# Mutating a nanobody against a staphylococcal Hsp90 activator homologue

The target was the Activator of Hsp90 ATPase homologue 1/2-like C-terminal domain-containing protein from Staphylococcus massiliensis.

Target sequence, possibly one domain of the protein: MENITAMKINKDVETVFQSIVQPERIKNFWFSNSSDLWEEGKTVELTYEEYDAKVEIEVKEMIYYEYINYVWEGRNVFMEFKQDGDGTLLTVRETGFEIDSPTAVQEMIGNKEGWVYMLSCLKAYLEGDLNLRAALR

Starting nanobody, numbered sequentially like the target: QVQLVESGGGLVQAGGSLRLSCAASGSVSNILQMGWYRQAPGKQRELVAAINSRDIIAYADSVKGRFTISRDNAKNTVYLQMNSLKPGDTAVYYCNLFIRRDGEIYKYWGQGTQVTVSS

Structure prediction before any mutation:
């Protein structure tokens, strides 16, 4: 089973992509710290200072301005950045949900809430220069 | 059907140079990216260099300033110029291709070419 979440963001693909991979940009809408620029083959430590929490991701594949595949807690996440007029359709696809797991649907719902929240924060940051994440925390 | 044909590997002394090439043939319209990966014994396959359809280039940190990727769009061919080779560059080098077909991304690999750098 796959968890698919998408958002139209009225900025070009270069801008949207760079906001994900650059530590100085990602902190405005998602993680408070990223240990490195996201590059294929790197393990990046991501921090939520608000919760004193850390996660690691492994960036598996990257096509600049088009596509990122990374692994988080054993799950593959795929991000596609498609040009859509003057903007970007960003699609996030999360995999690894077992069809027969009794918790799979709840995990997917919880994770989709997180994806919608993050994508909304990204849209607010890029289109309105608004740090929605900080305002809600 | 897509085929990737690699050439240019071999044995070279440290400090030397090699040039790899990889030609893509078959149903290869809508190429998104071509690149080179390598795998040394006991290690995971890693990116060396990639060039996408917008001529954006990525290099692994370990090869920046020594390796140069380029492409010939008319021939669907990618090249890797490897200068100042080190024993740590010894690996099988694989050509890699991403295409978009019917809205989906497909990935293809070459069979690999051995590069051996002697000290």
């Amino acid at each position: 089973m796959e968890n698919i979440t998408a958002m139209k963001i009225n900025k070009d693909v270069e801008t949207v992509f760079q906001s994900i991979v650059q530590p100085e940009r990602i902190k405005n809408f998602w993680f408070s710290n990223s240990s490195d620029l996201w590059e294929e083959g790197k393990t990046v430590e991501l921090t939520y200072e608000e919760y004193d929490a850390k996660v690691e991701i492994e960036v598996k594949e990257m096509i600049y301005y088009e596509y990122i595949n990374y692994v988080w807690e054993g799950r593959n996440v795929f991000m596609e950045f498609k040009q859509d007029g003057d903007g970007t359709l960003l699609t996030v696809r999360e995999t690894g949900f077992e069809i027969d797991s009794p918790t799979a649907v709840q995990e997917m719902i919880g994770n989709k809430e997180g994806w919608v929240y993050m994508l909304s924060c990204l849209k607010a940051y890029l289109e309105g220069d608004l740090n929605l994440r900080a305002a809600l925390r | 059907q897509v085929q990737l044909v690699e050439s240019g590997g071999g044995l070279v002394q440290a400090g030397g140079s090699l040039r790899l090439s990889c030609a893509a043939s078959g149903s290869v319209s809508n190429i998104l990216q071509m690149g080179w990966y390598r795998q040394a014994p006991g290690k995971q396959r890693e990116l060396v260099a990639a060039i996408n359809s917008r001529d954006i280039i990525a290099y692994a940190d370990s090869v920046k300033g020594r390796f140069t990727i380029s492409r010939d769009n008319a021939k669907n061919t990618v090249y890797l110029q490897m200068n100042s080779l080190k024993p740590g560059d010894t690996a099988v080098y694989y050509c890699n291709l991403f295409i978009r077909r019917d809205g989906e991304i497909y990935k293809y690999w070459g069979q690999g070419t051995q590069v051996t750098v002697s000290s």

All structures and outcomes here are predictions from a structural model, plausible but untested by experiment.

## F to Y at position 98

Mutating the nanobody's F to Y at position 98, in CDR3, gave a predicted gain. F98 had packed against the target's E61 and I63. Y98 kept those contacts, added packing on M62, and formed hydrogen bonds to E40 and the backbone of M62. Tyrosine is phenylalanine with a hydroxyl, so it can probably satisfy nearby polar groups without giving up the ring's packing.

The pose also shifted. The binder's Q33 gained a hydrogen bond to the backbone of target Y64, and L47 and A50 came to pack on that tyrosine, while I56 left it. Binder Y37 lost its hydrogen bond to target E40, and L47 its packing there. The gain may therefore reflect the whole rearrangement as well as the hydroxyl. This variant became the incumbent, the best design so far and the basis for the next mutation.

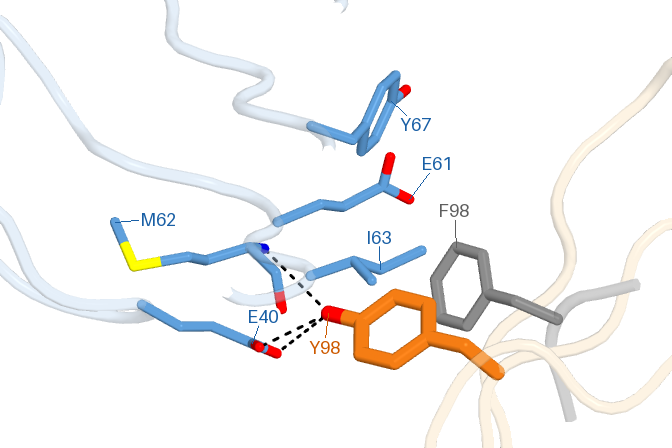
F to Y at position 98, with the old side chain in gray, the new one in orange, and target residues E40, E61, M62, I63 and Y67 in blue. These views use one predicted model apiece and draw its polar contacts as dashes; the description keeps to bonds found in a majority of the models.

## R to I at position 100

A predicted loss followed the mutation of R to I at position 100, in CDR3. R100 had only grazed the target's E80, and I100 made no lasting contact with the target. Elsewhere, binder Y37 gained packing and a hydrogen bond with target E39, but N52 lost its hydrogen bond to the backbone of target Y64, and Y98 stopped packing on M62. Since the arginine itself touched so little, these indirect losses may have been the greater cost. The incumbent kept R100.

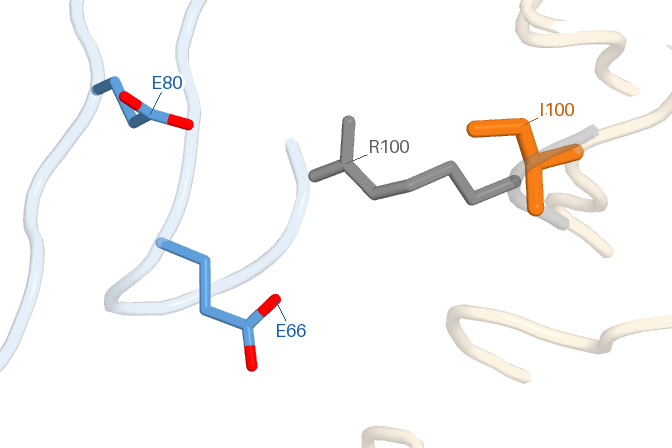
R to I at position 100, shown with target residues E66 and E80.

## I to D at position 105

Changing I to D at position 105, also in CDR3, caused a large predicted loss. I105 had rested on the target's I63 and Y67, and with D105 the model could no longer place the nanobody with confidence. Aspartate is short and charged, a poor partner for an aliphatic side chain and an aromatic ring. Its negative charge may also have been unwelcome near target E61. The mutation was dropped.

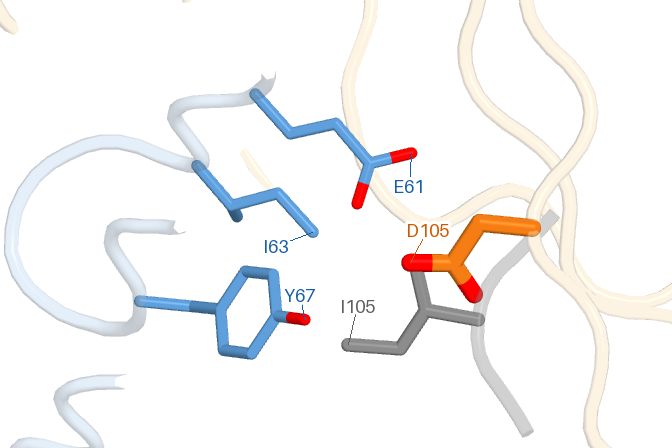
I to D at position 105, shown with target residues E61, I63 and Y67.

## Q to R at position 33

The variant with Q to R at position 33, in CDR1, suffered a large predicted loss. Q33 had hydrogen-bonded to the backbone of the target's M62 and Y64 while packing on I63 between them. R33 yielded no reliable binding geometry. A glutamine amide can both donate and accept hydrogen bonds, which suits an exposed stretch of backbone. Arginine's side chain only donates and reaches farther, so it probably could not reproduce the arrangement. Q33 stayed.

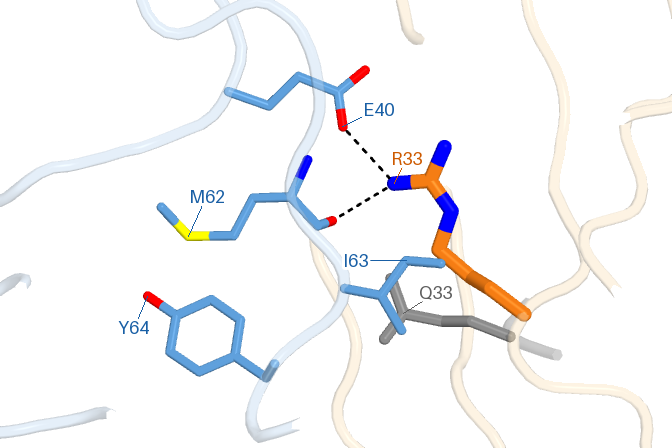
Q to R at position 33, shown with target residues E40, M62, I63 and Y64.

## N to L at position 52

Mutating N to L at position 52, in CDR2, brought a large predicted loss. N52 had made a hydrogen bond to the backbone of target Y64, and the leucine variant had no dependable pose. Leucine resembles asparagine in shape, but its side chain cannot hydrogen-bond. It may have left a polar backbone group covered and without a partner. The incumbent was unchanged.

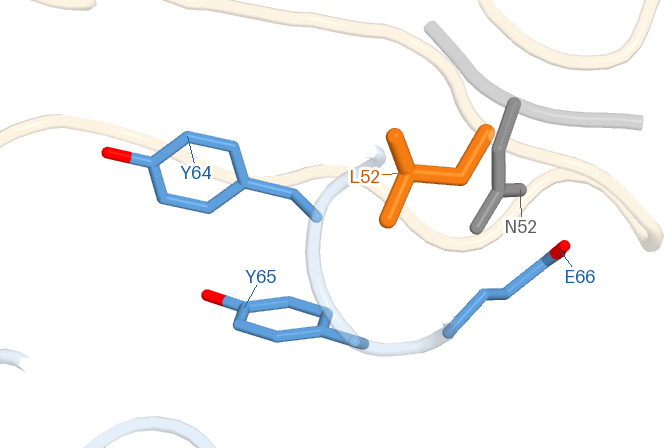
N to L at position 52, shown with target residues Y64, Y65 and E66.

## R to Y at position 100

With R to Y at position 100, the prediction was essentially unchanged. The arginine's faint contact with target E80 disappeared and Y100 found no stable partner, while binder Y37 picked up packing on target E40.

Both tyrosine and isoleucine removed the positive charge, yet only isoleucine did harm, so charge alone could not explain the earlier loss. One possibility is that tyrosine disturbed the loop less, since the contacts of binder N52 and Y98 survived this time. The variant offered no advantage and was set aside.

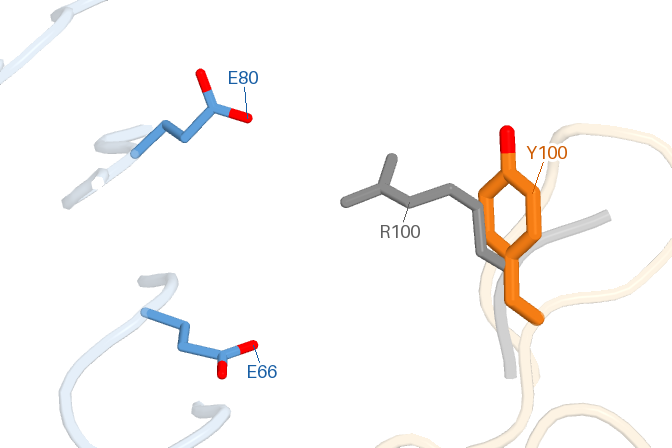
R to Y at position 100, shown with target residues E66 and E80.

## Q to K at position 33

A large predicted loss came from Q to K at position 33. In place of glutamine's backbone hydrogen bonds to target M62 and Y64 and its packing on I63, lysine left the complex without a convincing arrangement. Lysine is slimmer than arginine, but it too is long, charged and unable to accept a hydrogen bond through its side chain. The nearby target E40 evidently did not make a positive charge useful here, and Q33 was retained.

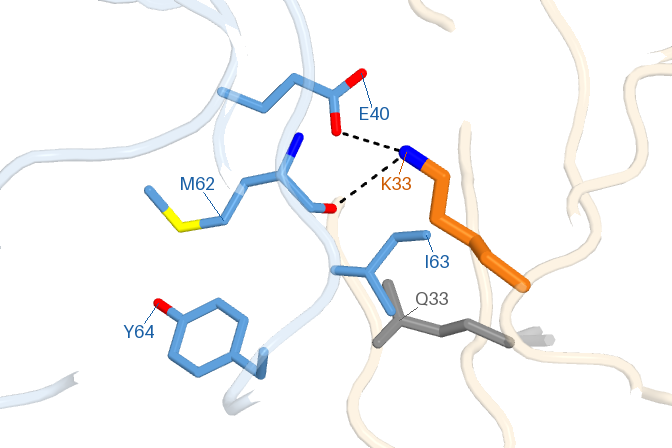
Q to K at position 33, shown with target residues E40, M62, I63 and Y64.

## K to R at position 107

Exchanging K for R at position 107, in CDR3, produced a large predicted loss. In the incumbent, K107 packed on the target's E40, formed a salt bridge with it, and hydrogen-bonded to the backbone of K60. The R107 variant could not be docked with any certainty.

The charge was preserved, which points to geometry as the likely problem. Lysine's compact amino group may fit between a carboxylate and a backbone carbonyl where arginine's broad, flat guanidinium cannot. The incumbent kept its lysine.

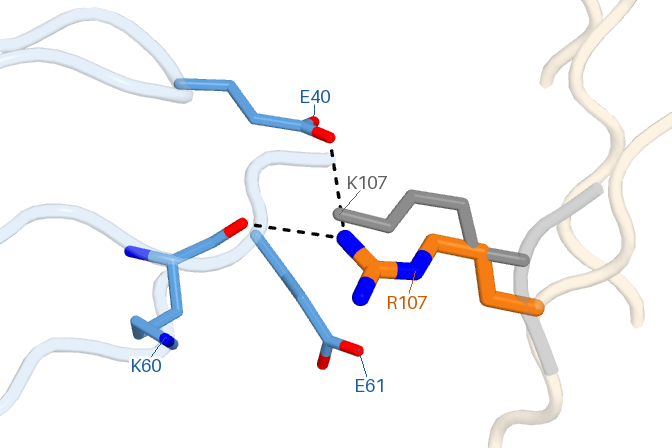
K to R at position 107, shown with target residues E40, K60 and E61.

## Q to Y at position 33

The mutation of Q to Y at position 33 led to a large predicted loss. Once again, glutamine's hold on target M62, I63 and Y64 gave way to an uncertain pose. Tyrosine is neutral, so the losses at this position were not simply a matter of positive charge. Arginine, lysine and tyrosine are all larger than glutamine and all lack its amide, which suggests that reach and hydrogen-bond geometry mattered most. This variant was discarded.

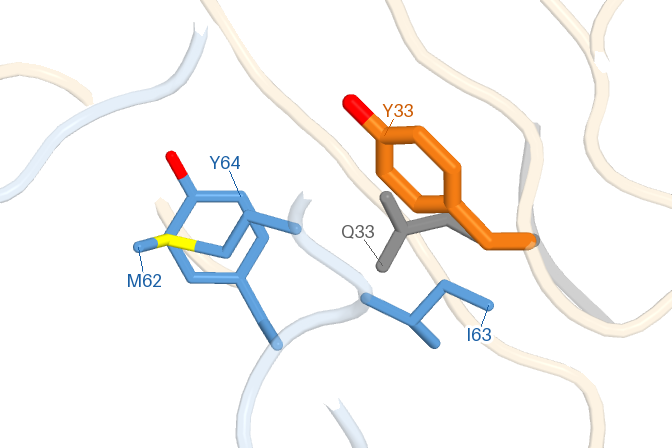
Q to Y at position 33, with the variant laid onto the earlier design's pose beside target residues M62, I63 and Y64.

## N to V at position 52

Mutating N to V at position 52 resulted in a large predicted loss. Valine could not supply asparagine's hydrogen bond to the backbone of target Y64, and no trustworthy pose emerged. Since the smaller valine fared as poorly as leucine, the missing polar group was a likelier cause than excess bulk. N52 remained.

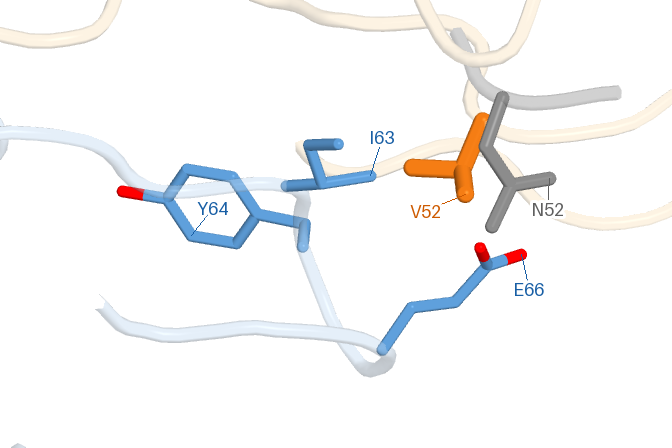
N to V at position 52, shown with target residues I63, Y64 and E66.

## L to A at position 32

Changing L to A at position 32, in CDR1, yielded a predicted gain. L32 had packed on the target's I63, whereas A32 only brushed it. The contacts did not explain why less packing helped. Binder Q33, Y98 and I105 already surrounded I63, so the leucine may have been dispensable or crowded its neighbours, but that is conjecture. The variant became the incumbent, carrying A32 together with Y98.

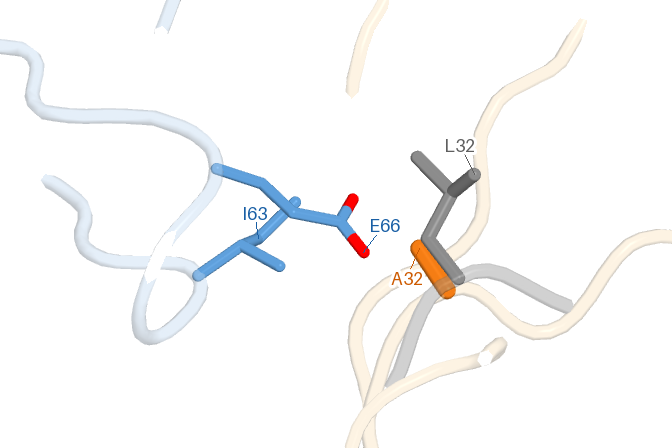
L to A at position 32, shown with target residues I63 and E66.

## I to W at position 105

The variant with I to W at position 105 showed a large predicted loss. Isoleucine had packed on target I63 and Y67, but with tryptophan the model settled on no credible complex. Tryptophan offers ample nonpolar surface, so its large, rigid rings probably did not fit the available space. Together with the aspartate result, this suggested that both size and chemistry were constrained. I105 was kept.

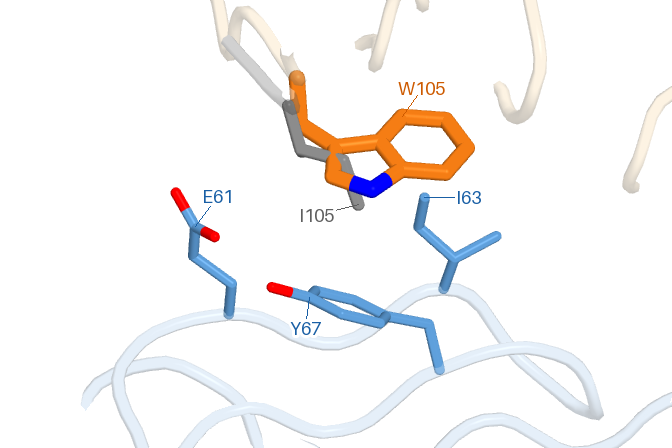
I to W at position 105, shown with target residues E61, I63 and Y67.

## I to L at position 105

Mutating I to L at position 105 gave a predicted loss, milder than those with aspartate or tryptophan. L105 packed on target I63 and Y67 just as I105 had. However, binder Y98 lost its packing on target M62, and R100 lost a salt bridge that it made with target E80 in this incumbent.

Leucine has the same volume as isoleucine but branches one carbon farther from the backbone. That difference may have nudged CDR3 enough to loosen its other contacts. The incumbent stood.

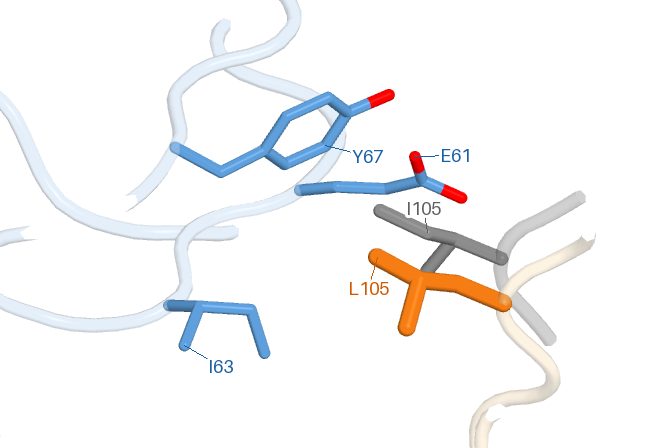
I to L at position 105, shown with target residues E61, I63 and Y67.

## I to L at position 56

A large predicted gain followed I to L at position 56, in CDR2. I56 had packed on the target's Y65. L56 kept that contact and also reached E14, on a target helix. Next door, binder I57 gained a backbone hydrogen bond to Y65, while N52 gave up a hydrogen bond it had been making to target E66.

Moving the branch outward probably let the side chain bridge the helix and the loop while the binder's backbone settled closer to Y65. The same swap had been costly at position 105, showing how much its value depended on the surroundings. L56 joined A32 and Y98 in the new incumbent.

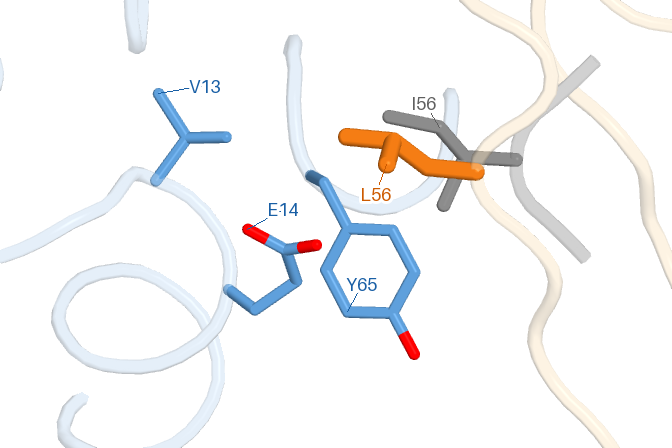
I to L at position 56, shown with target residues V13, E14 and Y65.

## S to D at position 53

Mutating S to D at position 53, in CDR2, made no appreciable predicted difference. S53 had scarcely touched the target's E66, and D53 placed a negative charge close to that glutamate. Binder N52 gained packing and a hydrogen bond with E66, while R100 lost its salt bridge to target E80. The favorable and unfavorable changes may have roughly cancelled, and the incumbent kept S53.

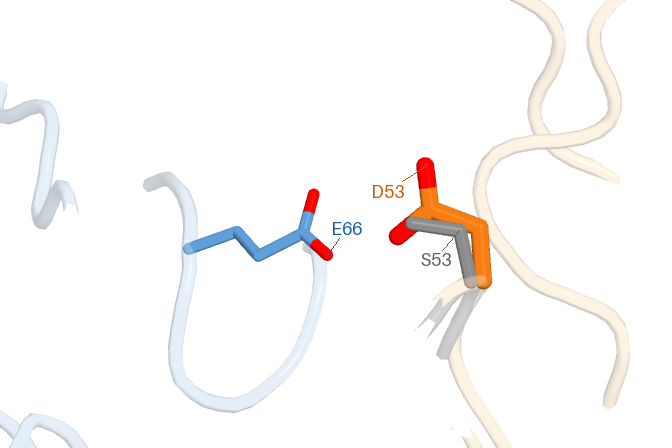
S to D at position 53, shown with target residue E66.

## The resulting design

The best design combined F to Y at position 98, L to A at position 32 and I to L at position 56. It showed a large predicted gain over the starting nanobody, with a confidently modelled interface.

Final sequence: QVQLVESGGGLVQAGGSLRLSCAASGSVSNIAQMGWYRQAPGKQRELVAAINSRDLIAYADSVKGRFTISRDNAKNTVYLQMNSLKPGDTAVYYCNLYIRRDGEIYKYWGQGTQVTVSS

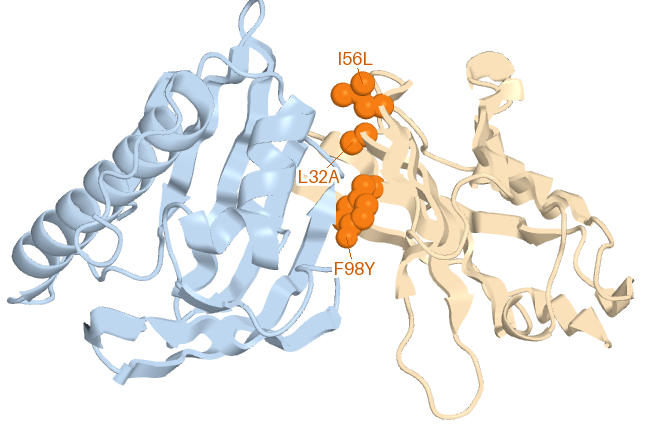
The whole final complex, with the target in pale blue, the binder in pale orange, and side chains that differ from the start as orange spheres.

## What this target wants from a binder

The predictions favored a binder built around the target's stretch from K60 to Y67, engaging both its backbone and its side chains. The polar anchors were the binder's Q33 and N52, whose amides bonded to that backbone, Y98, which combined ring packing with hydrogen bonding to M62, and K107, which linked E40 to the backbone of K60.

Nonpolar contacts were favored when their shape matched the site: isoleucine at binder position 105 against target I63 and Y67, leucine at 56 against E14 and Y65, and a small alanine at 32. Binder L47, A50 and A58 packed around target Y64, and I57 made a backbone bond to Y65. Positions 53 and 100 each tolerated a substitution, although R100 formed salt bridges with target E66 and E80 in the final model.

The predictions argued against larger or positively charged residues at binder position 33, nonpolar ones at 52, acidic or bulky ones at 105, and isoleucine at 100. Even conservative swaps, such as arginine at 107 or leucine at 105, were disfavored, suggesting that these sites need the right shape as well as the right charge or hydrophobicity.